Reading the interface of a minibinder against a Streptomyces SseB domain protein

The target is an SseB protein N-terminal domain-containing protein from Streptomyces, possibly just one domain of it. The site is a set of strands and adjoining loops that mixes aromatic and polar side chains.

Target sequence: MNEHTTQPARSIPPLSEQRPAVEALATLVEMFGSLPGGYITIHTRPFGGPVRLELQFDSPQDFEQWRTCLRIAPADVVLVASPGYTWLSAVGRCRGVDVEITGFGVPLTYKQATTQQVAGVTA

Starting binder, 86 residues: MSLEDFVEMIRNLRTTDDILEFFEAFDEAMKKLSREEGKELLRAVVRAYKKYGTQPIPGHKVVANYLKYIAKEKGIEDLYEEVMNQ

Co-folded model of the target and the binder:
Amino acid sequence: MNEHTTQPARSIPPLSEQRPAVEALATLVEMFGSLPGGYITIHTRPFGGPVRLELQFDSPQDFEQWRTCLRIAPADVVLVASPGYTWLSAVGRCRGVDVEITGFGVPLTYKQATTQQVAGVTA
Amino acid sequence: MSLEDFVEMIRNLRTTDDILEFFEAFDEAMKKLSREEGKELLRAVVRAYKKYGTQPIPGHKVVANYLKYIAKEKGIEDLYEEVMNQ
């Protein structure tokens, strides 16, 4: 008899806590449905932090289309960089929900791969 | 943190937070280990990534690039390539 095993073992909040992110996502689809799709996650926090969306893209080009539509200034784009990895990150908002966009496929430079050390990793 | 813990992290990589958590934990472990212990951990982690890494998640390439970078820093890039090409 195992039909009633609910596994909230990772302290996942009730589904209703995700409603603002679901509504924000629905709005994004309605407004920007022709933009490239990405890998979409809804983030919750165990102790009541706000839900947020993350959209991951394979290319800087897809990231840029979303940055523009979310009206995020280019100066607010963060290059997350350390020896061994890079990506673009930016945060917009939709319906009061943070929408984080991430753009992968940014080439490592020789400098990033060999000399710039771990300051961005130790955070 | 044990090899089993790193394998579980690799199985569960989804978000950029997951990726950064893995990088931070792995970097801390590599700082503490001897040269030979670190090489053995890296070998095992690359094997786990190859076995359990997912293709549909955009961030998987950045994890692979990071593991390759660490292998290069430890002088075992040939081992990385061998494991990934098996």

Structures and outcomes alike are computed, so even plausible effects on binding remain unmeasured predictions. Each candidate is made from, and compared with, the best design so far, called the parent sequence.

What happens with D27→G in the binder's helix 2 and N65→R in helix 4? Computed binding goes up, and both replacements are kept. Position 27 has no steady target contact in either form. N65 grazes target G84, while the longer arginine also brushes V106 and L108. Such faint contacts do not explain the gain.

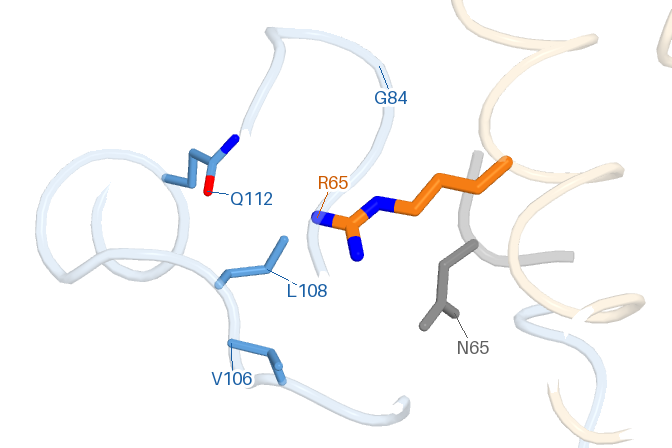
N65→R, with the old side chain gray, the new one orange, and target G84, V106, L108 and Q112 blue. The close-ups each come from a single predicted structure, whose polar contacts are dashed; the discussion ignores those that don't recur across predictions.

How does a candidate with L20→W and P58→N fare? It scores far below the parent sequence. L20 ordinarily rests against target Y85 and W87, and P58 against target Y39, Q56, F57, D58 and F104. The candidate cannot be placed reliably on the target, so disruption of either patch is only an inference.

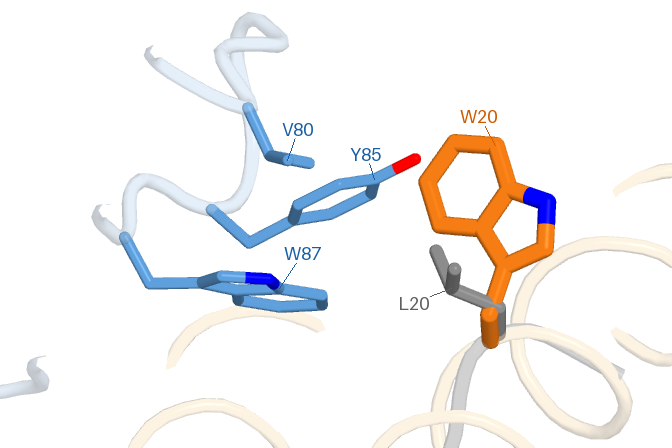
L20→W laid onto the parent's pose, beside target V80, Y85 and W87.

What follows from R14→M with F23→K? The modelled interface deteriorates sharply. In the parent, the backbone of loop residue R14 hydrogen-bonds to target Q56, and F23 lies against target Y85 and W87. No dependable pose emerges for the candidate. A charged lysine may suit that aromatic patch poorly, but the two replacements cannot be separated.

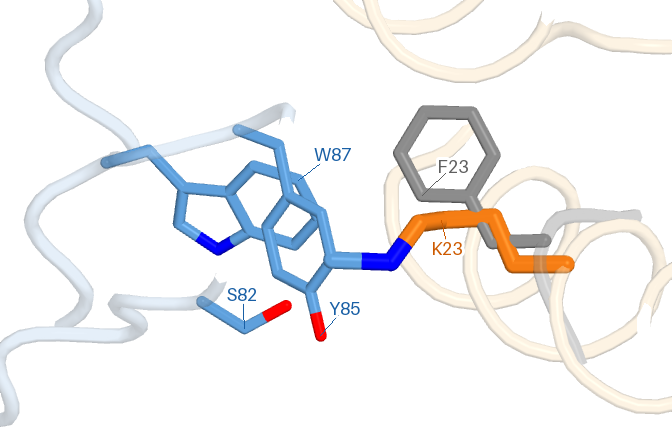
F23→K with target S82, Y85 and W87.

What about V62→E together with R65→N? This candidate scores above the parent sequence and takes its place, with the starting asparagine back at 65. V62 touches target Y85, W87 and F104; glutamate keeps F104 and hydrogen-bonds to the backbone of target G105. That bond may outweigh the loss of one between the binder's G59 backbone and target Q56. N65 merely skims target G84.

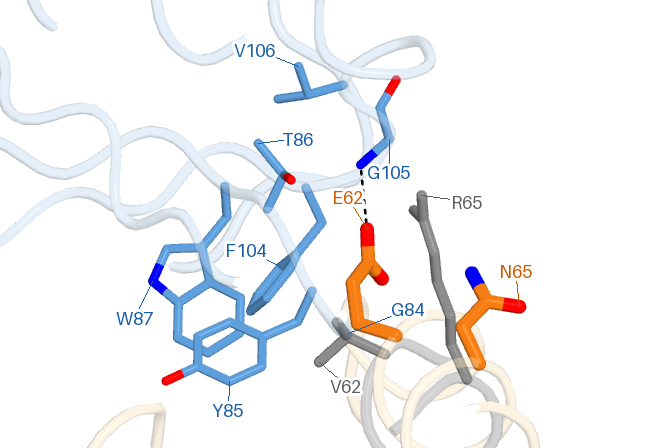
V62→E and R65→N among target G84, Y85, W87, F104 and G105.

Where do L20→Q and P58→I leave the design? It is much less likely to bind, by the model. Glutamine keeps target W87 but trades Y85 for V80, bringing a polar group to a largely nonpolar patch. Isoleucine retains proline's partners and adds target G38, so any cost there may involve backbone shape, which proline's ring restrains.

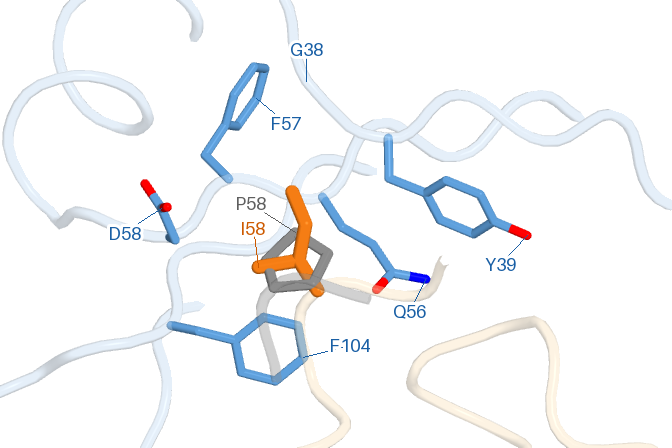
P58→I beside target G38, Y39, Q56, F57, D58 and F104.

Does I19→L alone make a difference? The modelled interface improves, and leucine joins the parent sequence. Isoleucine meets target W87, whereas leucine reaches both W87 and F104. The two side chains are equal in size, so moving the branch point probably gives a better fit against these rings.

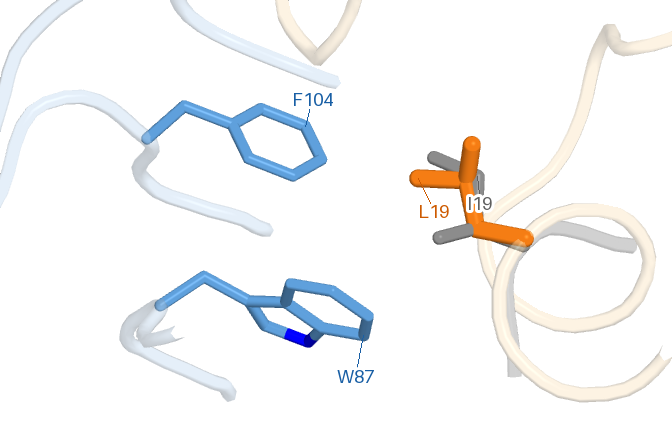
I19→L with target W87 and F104.

How do T15→D and P58→K affect the prediction? Computed binding goes down. T15 sits against target T41 and H43; aspartate hydrogen-bonds to H43 but loses T41 and brings its negative charge near target E54. Lysine keeps proline's partners, adding a salt bridge to target D58 and a backbone hydrogen bond to target Q56. Binder R14 and I57, however, both lose target Y39. Repulsion and lost packing may outweigh the new bonds.

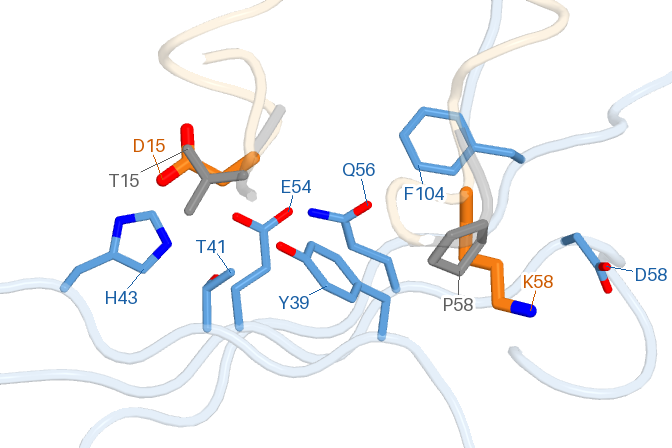
P58→K and T15→D with target Y39, T41, H43, E54, Q56 and D58.

What does L20→F do by itself? The candidate scores below the parent sequence. Leucine nestles against target Y85 and W87, but phenylalanine only grazes Y85, and binder P58 loses target F57. Hydrophobicity alone seems insufficient here, as the rigid ring apparently fits less well than leucine.

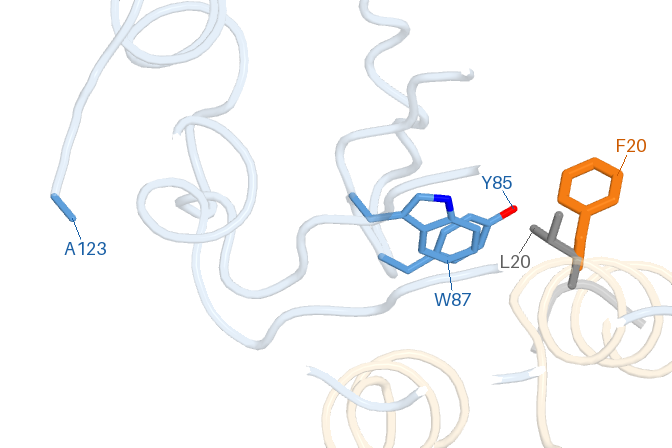
L20→F near target Y85, W87 and A123.

And Y66→L, in helix 4? Computed binding goes down steeply. Tyrosine lies against target G84 and Y85, which the shorter leucine scarcely reaches. Since nothing else is replaced, the loss belongs to this position and probably reflects the reach and broad face of the ring.

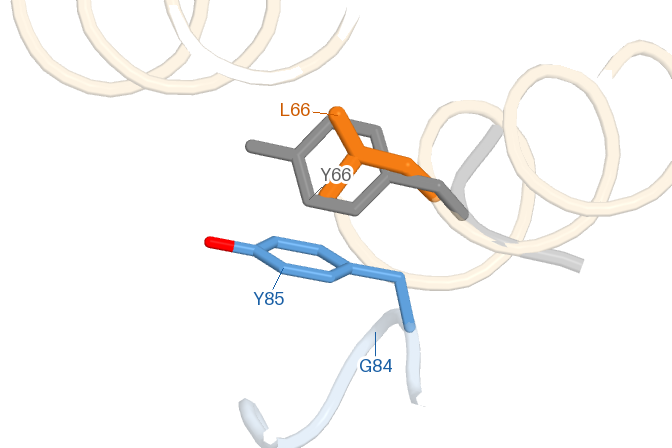
Y66→L beside target G84 and Y85.

What comes of pairing R14→Y with E62→D? The modelled interface deteriorates. Tyrosine preserves arginine's contact with target Y39 and its backbone hydrogen bond to target Q56. Aspartate, one carbon shorter than glutamate, touches target Y85 but gives up F104 and the bond to G105. The contacts point toward position 62, though this pair does not isolate it.

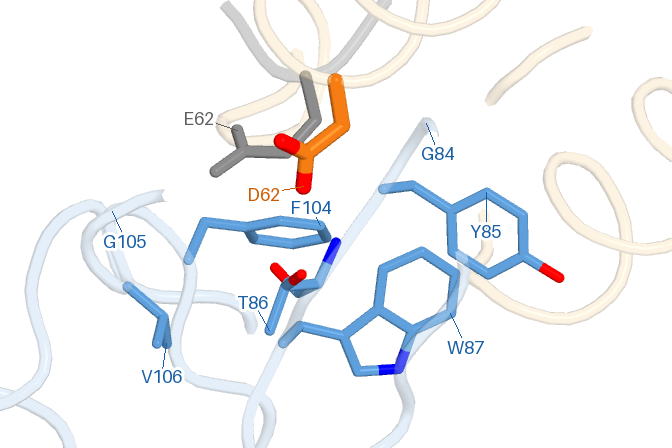
E62→D among target Y85, T86, W87, F104 and G105.

How does L20→D combined with Y66→F compare? By the model, it is less likely to bind. Aspartate keeps target W87 but loses Y85, and puts a charge where leucine offers a nonpolar surface. Phenylalanine stays against target Y85 and forms a hydrogen bond with target G84, backbone to backbone. With that ring preserved, position 20 is the likelier cause.

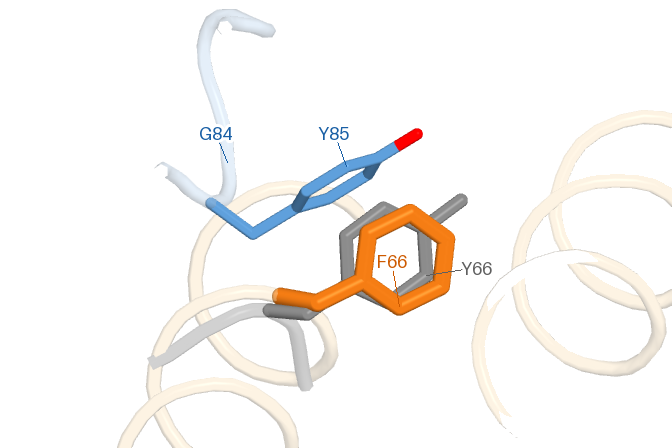
Y66→F with target G84 and Y85.

What is the effect of T16→K with P58→L? The result scores far below the parent sequence. T16 hydrogen-bonds to target E54 through both backbone and side chain, and touches target W87 and T102. Lysine exchanges the E54 bonds for a backbone bond to target Q56 and a salt bridge with target E100, while approaching the like-charged target R52. Leucine keeps proline's partners, but binder I57 loses target Y39. Giving up E54 plausibly contributes.

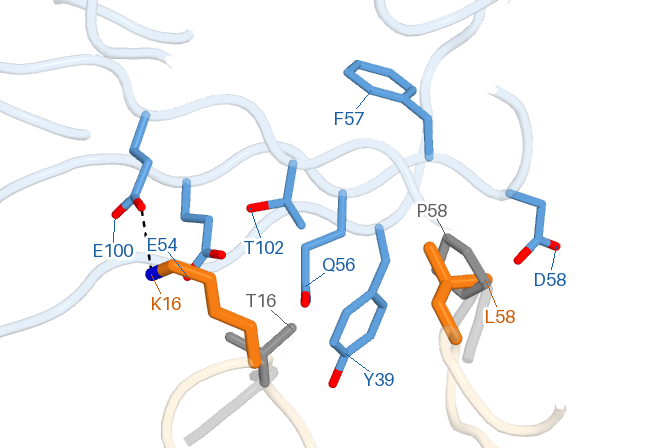
T16→K and P58→L with target Y39, E54, Q56, D58, E100 and T102.

How does the model treat T16→N and P58→V? Computed binding goes down by a wide margin. Asparagine stays against target W87 and hydrogen-bonds to E100 and T102, but loses threonine's bonds to E54. Valine meets the same residues as proline. The new bonds may be poor substitutes, or proline's rigidity may be missed.

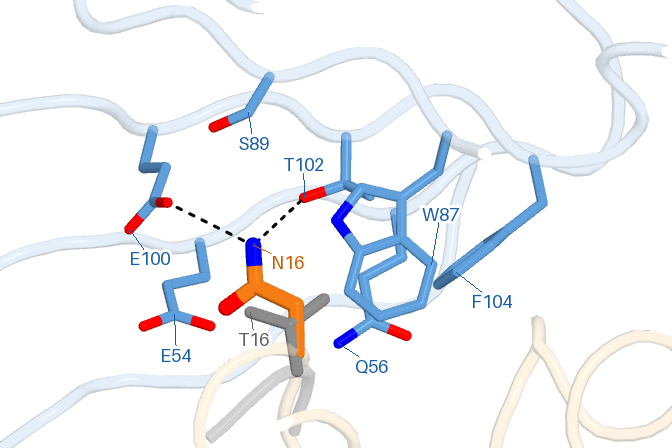
T16→N among target E54, W87, E100 and T102.

What if T16→Y accompanies P58→L? This candidate is far less likely to bind, by the model. Its placement is too uncertain to read contacts from. Tyrosine may be too bulky for threonine's place among target E54, W87 and T102, although proline is removed as well.

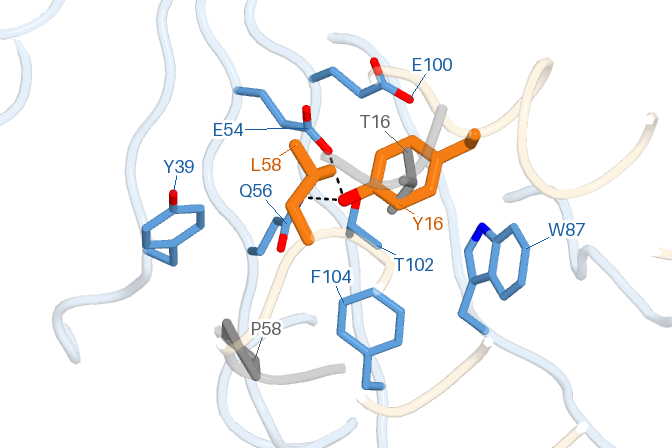
T16→Y and P58→L with target Y39, E54, Q56, W87, T102 and F104.

Where does T16→H with E62→I stand? It scores far below the parent sequence. Histidine keeps the bonds to target E54 and adds one to T102, so holding E54 is not enough. Isoleucine touches target W87 and F104 but loses glutamate's bond to G105. Elsewhere, binder R14 and T15 lose target Y39 and T41 respectively, and binder D17 nears the like-charged target E100. These shifts may outweigh a regained bond from binder G59 to target Q56 and a new salt bridge from binder K61 to target D58.

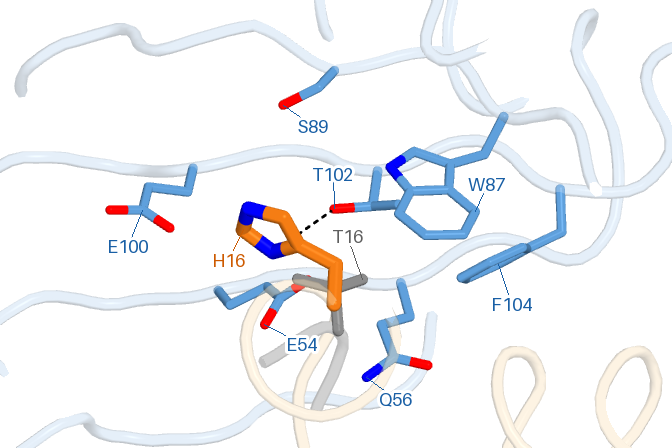
T16→H beside target E54, W87, E100 and T102.

What do R14→H and L19→Y bring? The modelled interface improves, and both enter the parent sequence. Histidine keeps the backbone bond to target Q56 and hydrogen-bonds to target Y39, which arginine simply leans on. Tyrosine retains leucine's contact with target F104 but loses W87. The new bond could explain the gain, though neither replacement is tested alone.

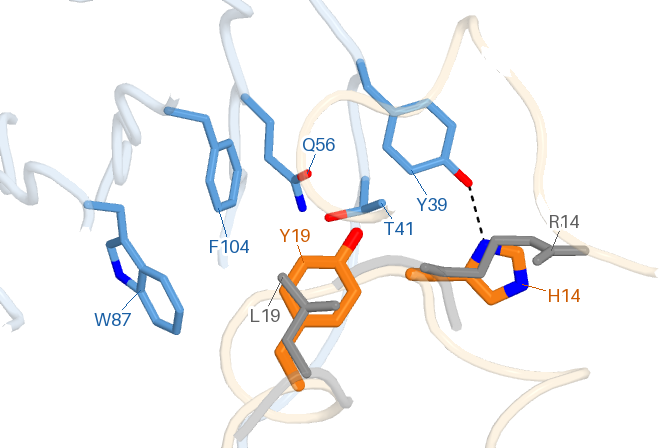
R14→H and L19→Y with target Y39, T41, Q56, W87 and F104.

How does a candidate carrying P58→Y and E62→F perform? The modelled interface deteriorates greatly. Tyrosine keeps only target F57 and D58, losing Y39, Q56 and F104. In this parent, E62 touches target Y85 and F104 and hydrogen-bonds to the backbone of target T86; phenylalanine preserves the packing but cannot make that bond. Either loss could matter.

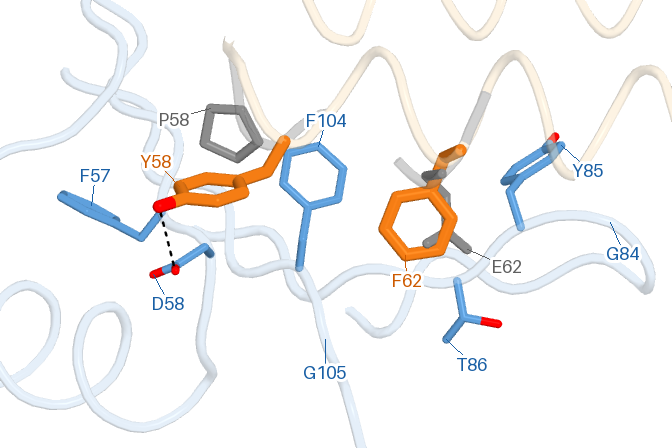
P58→Y and E62→F with target F57, D58, Y85, T86 and F104.

The best design overall carries R14→H, I19→Y, D27→G and V62→E relative to the start. It scores far above the starting binder, and its interface is predicted with confidence.

Final sequence: MSLEDFVEMIRNLHTTDDYLEFFEAFGEAMKKLSREEGKELLRAVVRAYKKYGTQPIPGHKEVANYLKYIAKEKGIEDLYEEVMNQ

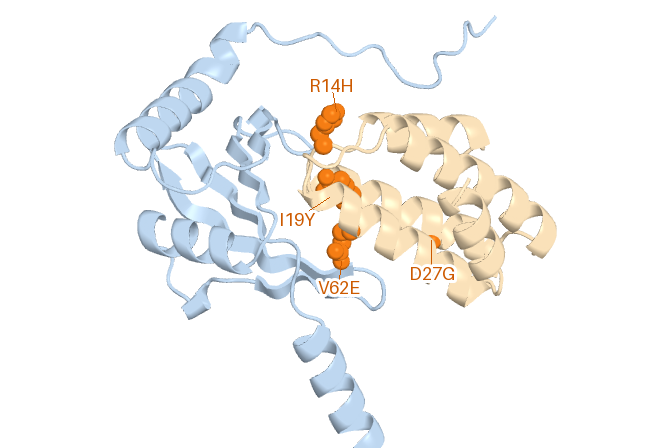
The final complex, with the target pale blue, the binder pale orange and side chains that differ from the start as orange spheres.

The predictions favor a binder that covers the target's aromatic Y85, W87 and F104 with well-fitted side chains. That means leucine at binder position 20, phenylalanine at 23, and leucine or tyrosine at 19, the latter tested only alongside H14. An aromatic ring at 66 lies along the target's G84 and Y85, with binder Y69 against the adjoining loop. Single replacements give the clearest evidence, favoring leucine over isoleucine at 19, leucine over phenylalanine at 20, and tyrosine over leucine at 66.

Around that patch, the model favors binder H14 bonded to target Y39 and Q56, a compact T16 bonded to target E54, and E62 reaching the target backbone, with T15 and P58 retained. Every candidate replacing T16 or P58 scores lower, though always with a second replacement present. The predictions also discourage bulky or polar residues at 20 and, more tentatively, a charge at 23, an acid at 15 near target E54, or a side chain at 62 that gives up its hydrogen bond.